The target is a Zn(2)-C6 fungal-type domain-containing protein from Fusarium oxysporum.

Target sequence: MSSRISKSINRKTEERKFLAESIELSREFADMPCSYCFKHQKECLMTADSSRCSECVRRGRSCDGTRVASSLKKLISQEKKLDKDEEEAGEDLLKLHEELAAL

Starting antibody Fv, numbered sequentially along each chain: VH: EVQLLESGGGLEQPGGSLRLSCVVSGFTFSRSIMNWVRQAPGKGLEWVAIISPGEGRTYHADSVKGRFTISRDDSKNTLFLQMNNLRAEDTAVYYCTTPGGGVSVTGLGFWGQGTLVTVSS VL: DIVMTQSPLSLPVSPGEPASISCRSTQSLLDDGENYLDWYLQKPGQSPQLLIYLASNRYSGVPDRFSGSGSGTYFTLKISRVEAEDFGVYYCVQRLEFSYTFGQGTKLEIK

Predicted starting complex, target first:
Amino acid sequence: MSSRISKSINRKTEERKFLAESIELSREFADMPCSYCFKHQKECLMTADSSRCSECVRRGRSCDGTRVASSLKKLISQEKKLDKDEEEAGEDLLKLHEELAAL
Amino acid sequence: EVQLLESGGGLEQPGGSLRLSCVVSGFTFSRSIMNWVRQAPGKGLEWVAIISPGEGRTYHADSVKGRFTISRDDSKNTLFLQMNNLRAEDTAVYYCTTPGGGVSVTGLGFWGQGTLVTVSS
Amino acid sequence: DIVMTQSPLSLPVSPGEPASISCRSTQSLLDDGENYLDWYLQKPGQSPQLLIYLASNRYSGVPDRFSGSGSGTYFTLKISRVEAEDFGVYYCVQRLEFSYTFGQGTKLEIK
């Protein structure tokens, strides 16, 4: 076994470590944790740009974790709209309270 | 402050049913893995079931598979254990427990105080 | 299922003495450089509390008198100097495979 093969393997390991660390810094969770993270009760961190979570990247494994598809994006959009509507209702209630206090 | 509060325990007959609840506060429940662990009086700990976040995966110990069902309602921050066809050996304190939203790959760092289930004829 | 066997099952000690508890598994808990073995303490009348995760890492707030070691199929929890609040039942657990399995417990009690 040549030192070139050993050196190439080490470089791939370092590249996976760097990528995994960048995913971990994002603090973005997979919407469905992969089987590995679920089984071991690990945080399953996954960016929209990655097909694998940080744990699977570090280990050089395939990953069955997901960022939920367009259906989650639709639900998130609906949740943001509901949150905005709730904020607007709260502002309306505060304005009404102020008007009542002025009486 | 993280709080896990179990309820729904009580006395039941063999073949009966109970539903346990665990209300959670102090972390993002919808992103947490949740577990049930039980302890028969004077005995050791036994893992019962686990559920992932979302519409996620579940797994049940062989001793309860087909009789118990773990579930969650993220809108109410509540974990459930539906217990059907109860047996005397299901008599135990049932704990709701979780690693929480911790930074690392810790074990079960957060535990409720437990709810007692007694199955006796 | 992976069987976890603790030794001893009862460990009388005086405060100030060291204590050592072992845990053996029927198959290796090592996967990709990590040992999926955790340690818990259950004090009388309380819920379990996490002490050590992944064989050797102290959980937040756990005093440094607690240490875990071992790899593969044999693990040890050590208490360098037992304090009054350390008495109770210690459990190891594997989370390498479902179903998770606990050891039968080691009762640390006043000599």
């Amino acid at each position: 076994m040549s030192s070139r093969i050993s050196k190439s393997i080490n470089r791939k390991t370092e590249e996976r470590k760097f990528l995994a660390e960048s995913i971990e810094l994002s603090r973005e969770f997979a919407d469905m944790p992969c089987s590995y993270c679920f089984k071991h009760q690990k945080e399953c961190l996954m960016t929209a740009d990655s097909s694998r979570c940080s744990e699977c990247v570090r280990r050089g494994r395939s990953c069955d974790g997901t960022r939920v598809a367009s259906s989650l994006k639709k639900l998130i959009s609906q949740e943001k709209k509901l949150d905005k509507d709730e904020e607007e209702a709260g502002e309306d209630l505060l304005k009404l309270h102020e008007e009542l206090a002025a009486l | 402050e993280v709080q896990l509060l179990e309820s729904g325990g009580g006395l039941e007959q063999p073949g009966g049913s109970l539903r346990l609840s665990c209300v959670v506060s102090g972390f993002t429940f919808s992103r947490s893995i949740m577990n049930w662990v039980r302890q028969a009086p004077g005995k050791g700990l036994e893992w019962v079931a686990i559920i992932s976040p979302g519409e996620g995966r579940t797994y049940h110990a062989d001793s309860v598979k087909g009789r118990f069902t773990i579930s969650r309602d993220d809108s109410k921050n509540t974990l459930f254990l539906q217990m059907n066809n109860l047996r005397a050996e299901d008599t135990a304190v049932y704990y709701c427990t979780t690693p929480g939203g911790g930074v690392s790959v810790t074990g079960l760092g957060f535990w409720g105080q437990g709810t007692l289930v007694t199955v006796s004829s | 299922d992976i069987v976890m066997t603790q030794s001893p099952l009862s460990l009388p000690v005086s405060p100030g003495e060291p204590a050592s508890i072992s845990c053996r598994s029927t198959q290796s808990l090592l996967d990709d450089g990590e040992n999926y073995l955790d340690w818990y303490l259950q004090k009388p009348g309380q819920s379990p509390q996490l002490l050590i995760y992944l064989a050797s890492n102290r959980y937040s707030g756990v005093p440094d008198r607690f240490s875990g070691s071992g790899s593969g199929t044999y693990f040890t929890l050590k208490i360098s100097r037992v304090e009054a609040e350390d008495f109770g039942v210690y459990y190891c657990v594997q989370r390498l495979e479902f179903s998770y399995t606990f050891g039968q417990g080691t009762k640390l009690e006043i000599k």

All structures and effects on binding described here come from computation rather than experiment.

Trial 1 puts leucine in place of heavy Gly101 in CDR-H3, and the predicted effect is neutral. The glycine only grazes target Glu43, whereas leucine rests against target Phe29. Heavy Gly102 also gains a backbone hydrogen bond to target Glu43, and light Tyr100 settles against target Lys39. These extra contacts bring no clear benefit, so the starting design remains the current lead.

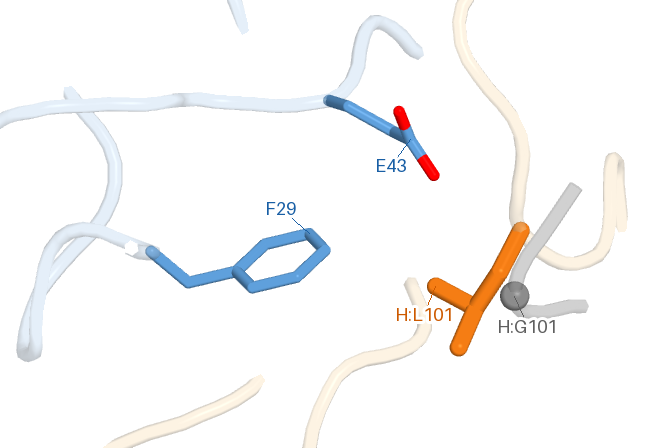
Leucine (orange) in place of heavy Gly101 (gray), with target Phe29 and Glu43 (blue). These views use one predicted model apiece and draw its polar contacts as dashes; the text goes by what most predictions agree on, which may be fewer bonds.

In trial 2, histidine in place of light Leu96 in CDR-L3 has a negative predicted effect. The leucine makes only glancing contact with target Lys39 and His40, and the variant cannot be placed reliably on the target, so the contacts leave the decline unexplained.

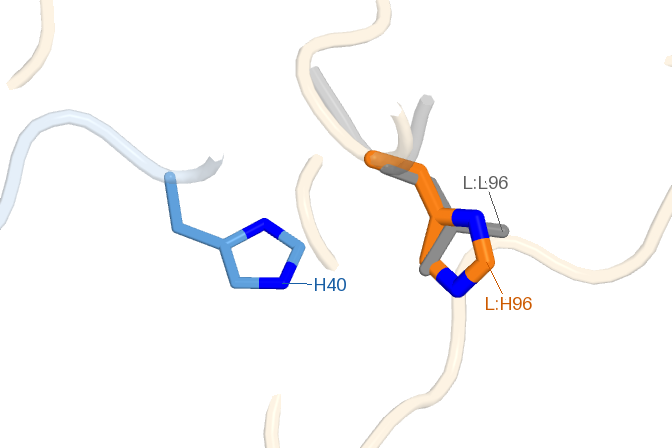
Histidine in place of light Leu96, overlaid on the earlier pose, with target His40.

Trial 3 tests tyrosine in place of light Asp31 in CDR-L1; the predicted effect is negative. The aspartate forms a salt bridge with target Arg61, which a bulky, uncharged ring cannot reproduce. Losing that pairing is a plausible cause, although the variant gives no dependable structure to check.

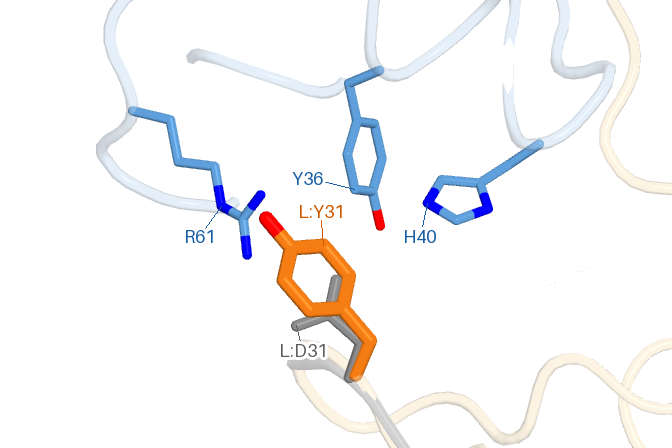
Tyrosine in place of light Asp31, overlaid on the earlier pose, with target Tyr36, His40 and Arg61.

Trial 4 combines isoleucine in place of heavy Arg31 in CDR-H1 with aspartate in place of light Phe98 in CDR-L3, and the predicted effect is negative. In the current lead, the arginine lies against target Phe29 and the phenylalanine against target Phe38 and Lys39. How the variant sits is uncertain. Trading aromatic packing for a short, charged group may be costly, but the two replacements cannot be judged separately.

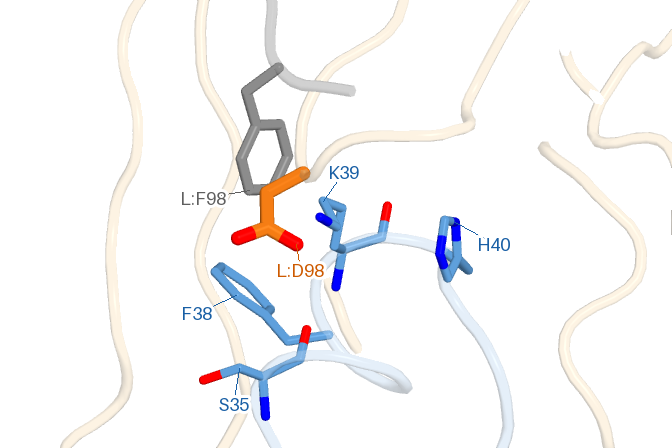
Aspartate in place of light Phe98, overlaid on the earlier pose, with target Ser35, Phe38, Lys39 and His40.

With lysine in place of heavy Thr58 in CDR-H2, trial 5 has a positive predicted effect. Both side chains merely brush target Phe38, but neighbouring heavy Arg57 now lies against target Ser35. The benefit may therefore be indirect, arising from a small adjustment of the loop. This variant becomes the current lead.

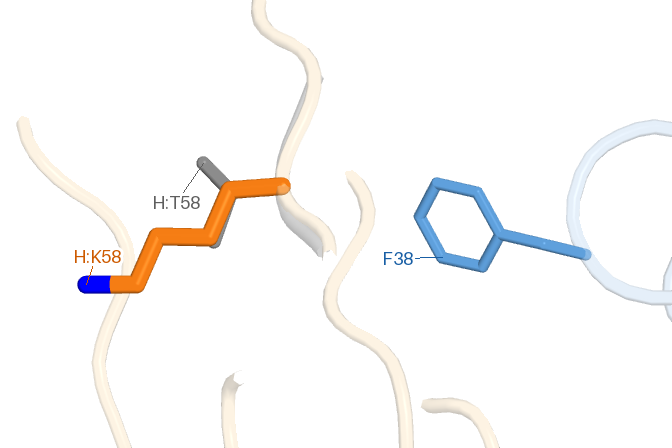
Lysine in place of heavy Thr58, with target Phe38.

Trial 6 introduces serine in place of heavy Val105 in CDR-H3, and the predicted effect is positive. Valine presses against target Lys42, while serine only skims target Gln41 and Lys42, and light Asp32 loses a backbone hydrogen bond to target Arg59. A small polar residue may suit these polar surroundings, but the contacts themselves do not account for the gain. The serine joins heavy Lys58 in the current lead.

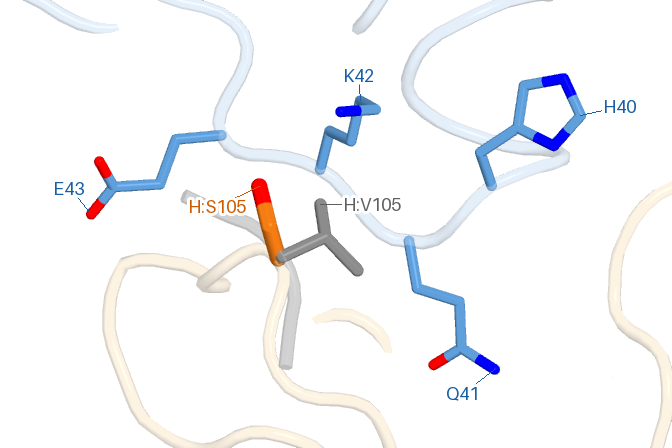
Serine in place of heavy Val105, with target His40, Gln41, Lys42 and Glu43.

For tyrosine in place of light Leu96, in trial 7, the predicted effect is neutral. Like leucine, the tyrosine hardly reaches target Lys39 and His40, so its ring and hydroxyl appear to add little. The current lead keeps its leucine.

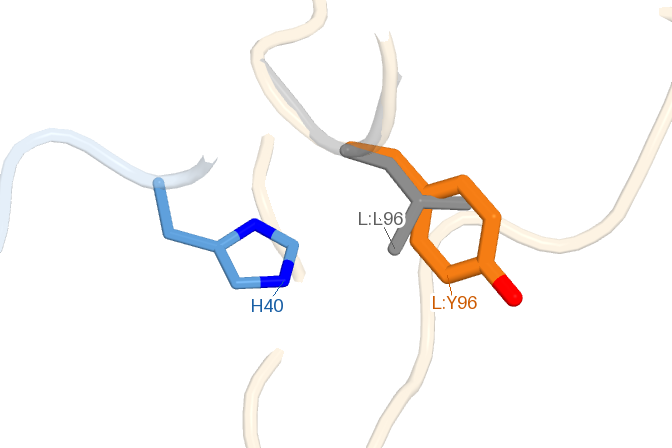
Tyrosine in place of light Leu96, with target His40.

Trial 8 puts proline in place of heavy Arg57 in CDR-H2, with a negative predicted effect. The arginine lies along target Met32, Cys34, Ser35 and Phe38, donates hydrogen bonds to the backbone of target Pro33 and Asp64, and forms a salt bridge with that same aspartate. Proline retains only the contact with target Phe38, having neither the reach nor the charged tip needed for the rest.

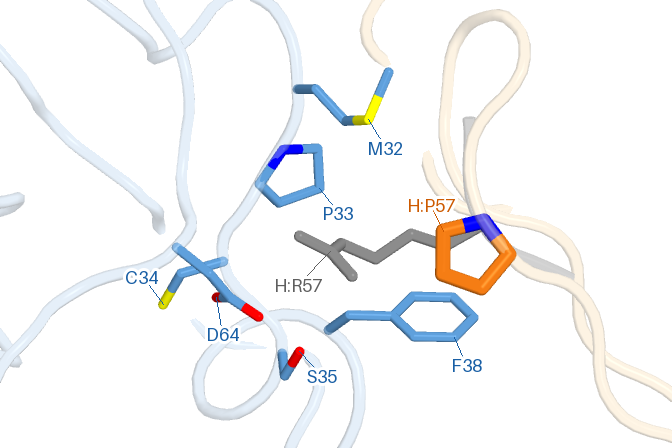
Proline in place of heavy Arg57, with target Met32, Pro33, Cys34, Ser35, Phe38 and Asp64.

Leucine in place of heavy Arg57 follows in trial 9, and its predicted effect is also negative. Again only the contact with target Phe38 survives, and heavy Ser52 loses its packing against target Pro33. Because leucine lacks proline's backbone constraint, the shared decline points to the loss of arginine's network of contacts. The arginine stays.

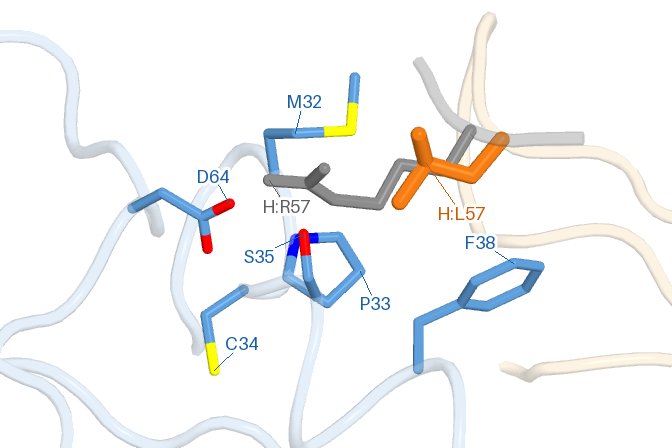
Leucine in place of heavy Arg57, with target Met32, Pro33, Cys34, Ser35, Phe38 and Asp64.

Trial 10 pairs alanine in place of heavy Ile50 in CDR-H2 with tyrosine in place of light Leu96. The predicted effect is positive. Isoleucine touches target Phe38 and Gln41, whereas alanine keeps only the former, and the tyrosine remains peripheral. Elsewhere, heavy Leu108 meets target Gln41, heavy Ser105 hydrogen bonds to the backbone of target His40, and light Asp31 gains a salt bridge with target Lys39, although heavy Pro53 eases away from target Pro33.

Since the tyrosine alone is neutral on this same background, the smaller alanine may be what lets the surrounding loops fit more closely. Alanine is not tested alone, however, so a joint effect remains possible. Both replacements enter the current lead.

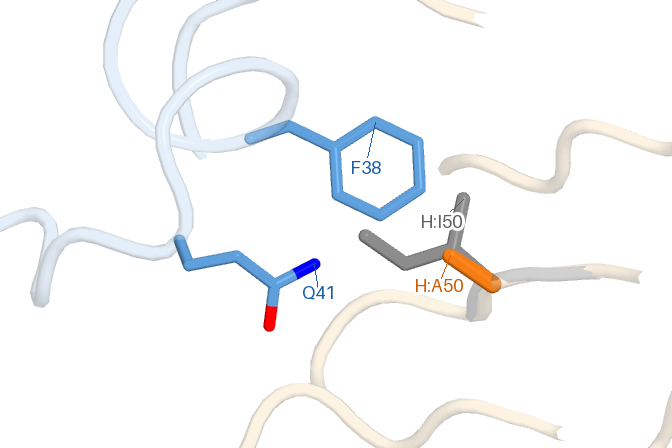
Alanine in place of heavy Ile50, with target Phe38 and Gln41.

In trial 11, tyrosine in place of heavy Arg31 accompanies leucine in place of light Asp31, and the predicted effect is negative. The tyrosine preserves contact with target Phe29. Leucine forfeits the aspartate's salt bridges with target Lys39 and Arg61 and its hydrogen bond to target His40. Heavy Ser105 also loses its bond to that histidine's backbone, while heavy Val103 gains a backbone bond to target Glu43. The missing acid is the likelier cause, in line with trial 3, though this pair does not isolate it.

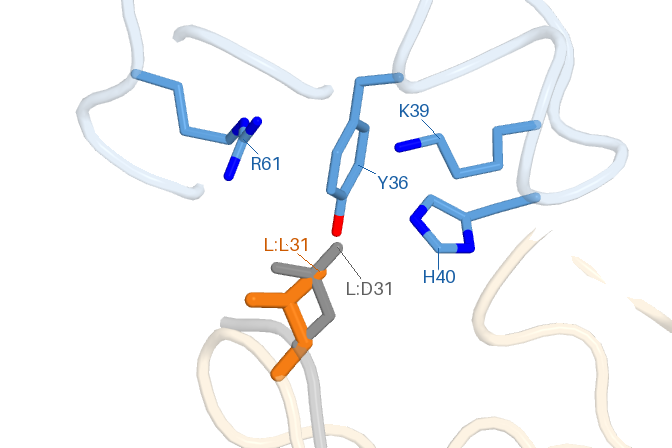
Leucine in place of light Asp31, with target Tyr36, Lys39, His40 and Arg61.

Trial 12 brings proline in place of heavy Gly102 in CDR-H3 and asparagine in place of light Asp32 in CDR-L1; together their predicted effect is neutral. Proline gives up the backbone hydrogen bond to target Glu43. Asparagine still leans on target Arg59 but loses the backbone bond to it and the salt bridge with target Arg61. Among other shifts, light Asp31 exchanges its links to target Lys39 and His40 for a hydrogen bond to target Tyr36, and heavy Pro53 returns to target Pro33. The contacts do not make clear why the losses cost so little. Neither replacement is kept.

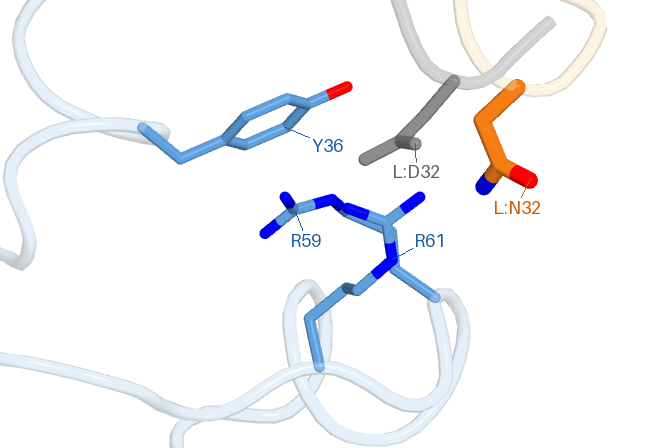
Asparagine in place of light Asp32, with target Tyr36, Arg59 and Arg61.

Trial 13 tests leucine in place of light Tyr36 in CDR-L1, and the predicted effect is strongly negative. This tyrosine lies against target His40 and Lys42 and hydrogen bonds to target Tyr36 and Lys42. The variant yields no trustworthy pose, but leucine has neither the flat ring nor the hydroxyl, suggesting that hydrophobic bulk alone is insufficient here.

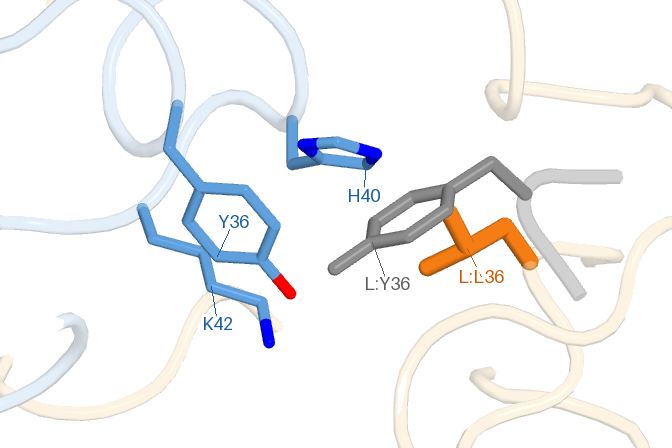
Leucine in place of light Tyr36, overlaid on the earlier pose, with target Tyr36, His40 and Lys42.

Asparagine in place of heavy Arg31, in trial 14, has a neutral predicted effect. Either residue rests against target Phe29, so this contact seems to need neither arginine's length nor its charge. The current lead is unchanged.

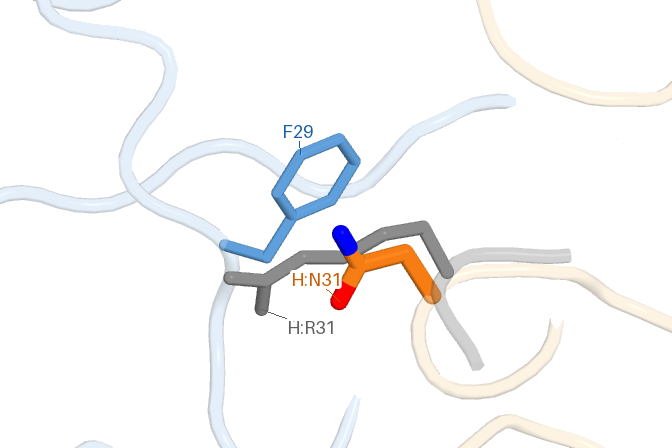
Asparagine in place of heavy Arg31, with target Phe29.

Trial 15 puts alanine in place of heavy Pro53 in CDR-H2, and again the predicted effect is neutral. Proline sits at the fringe of target Asp31 and Pro33, and alanine just reaches the latter, so there is apparently little to lose. The proline is retained.

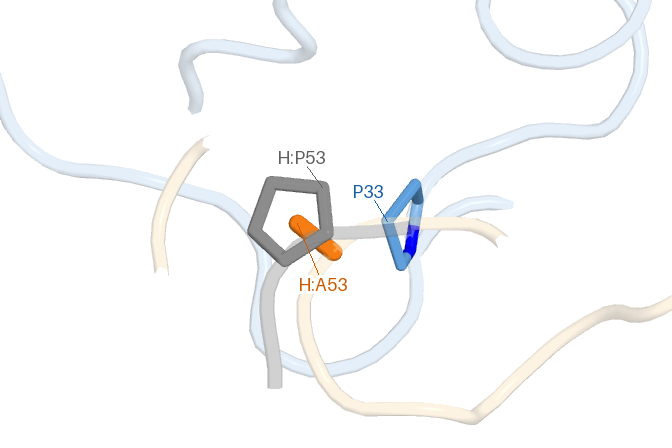
Alanine in place of heavy Pro53, with target Pro33.

With alanine in place of heavy Ile33 in CDR-H1, trial 16 has a negative predicted effect. Alanine keeps the contact with target Phe38 but no longer reaches target Gln41. Heavy Pro53 regains its packing against target Pro33, but heavy Ser105 loses its backbone partner at target His40, and light Asp31 its salt bridge with target Lys39. The isoleucine's bulk may thus help hold the target in position for those polar contacts, and it stays.

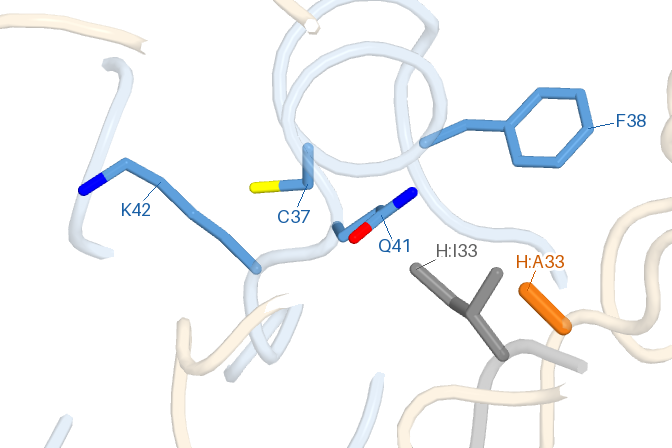
Alanine in place of heavy Ile33, with target Cys37, Phe38, Gln41 and Lys42.

The best design overall is that of trial 10, carrying heavy Ala50, Lys58 and Ser105 and light Tyr96. It is predicted to be far better than the starting antibody, with moderate confidence in the modelled interface.

Final design: VH: EVQLLESGGGLEQPGGSLRLSCVVSGFTFSRSIMNWVRQAPGKGLEWVAAISPGEGRKYHADSVKGRFTISRDDSKNTLFLQMNNLRAEDTAVYYCTTPGGGVSSTGLGFWGQGTLVTVSS VL: DIVMTQSPLSLPVSPGEPASISCRSTQSLLDDGENYLDWYLQKPGQSPQLLIYLASNRYSGVPDRFSGSGSGTYFTLKISRVEAEDFGVYYCVQRYEFSYTFGQGTKLEIK

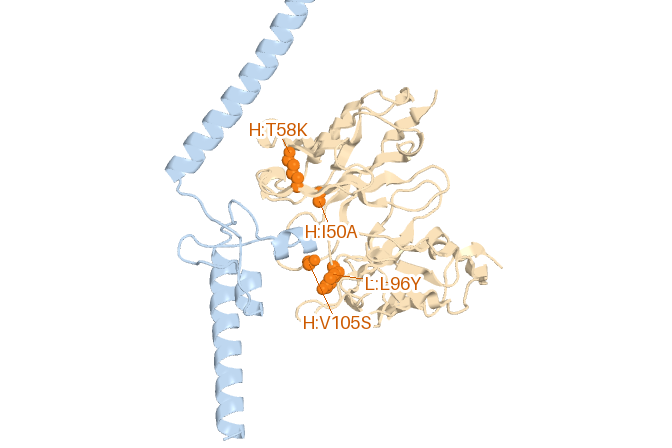
The final complex, with the target pale blue, the antibody pale orange and the side chains that differ from the start as orange spheres.

Against this target, the predictions favor a binder that surrounds the stretch from target Phe38 to Lys42 and complements the charges on either side. The best-supported anchors are an aromatic, hydrogen-bonding tyrosine at light 36, an arginine at heavy 57 reaching target Asp64, an acid at light 31 facing target Lys39 and Arg61, and a bulky aliphatic residue at heavy 33 against target Phe38 and Gln41. In the model, light Phe98 and Tyr100 add aromatic packing, and light Asp32 and Glu34 add salt bridges, although the charge at light 32 appears dispensable in the one pairing tested.

Around these anchors, the predictions favor a small polar residue at heavy 105, lysine at heavy 58, and alanine at heavy 50 alongside tyrosine at light 96, while heavy 31 and 53 tolerate some change. They disfavor removing the charge at heavy 57 or light 31, trimming heavy 33 to alanine, placing histidine at light 96 and, most of all, exchanging light Tyr36 for an aliphatic residue such as leucine.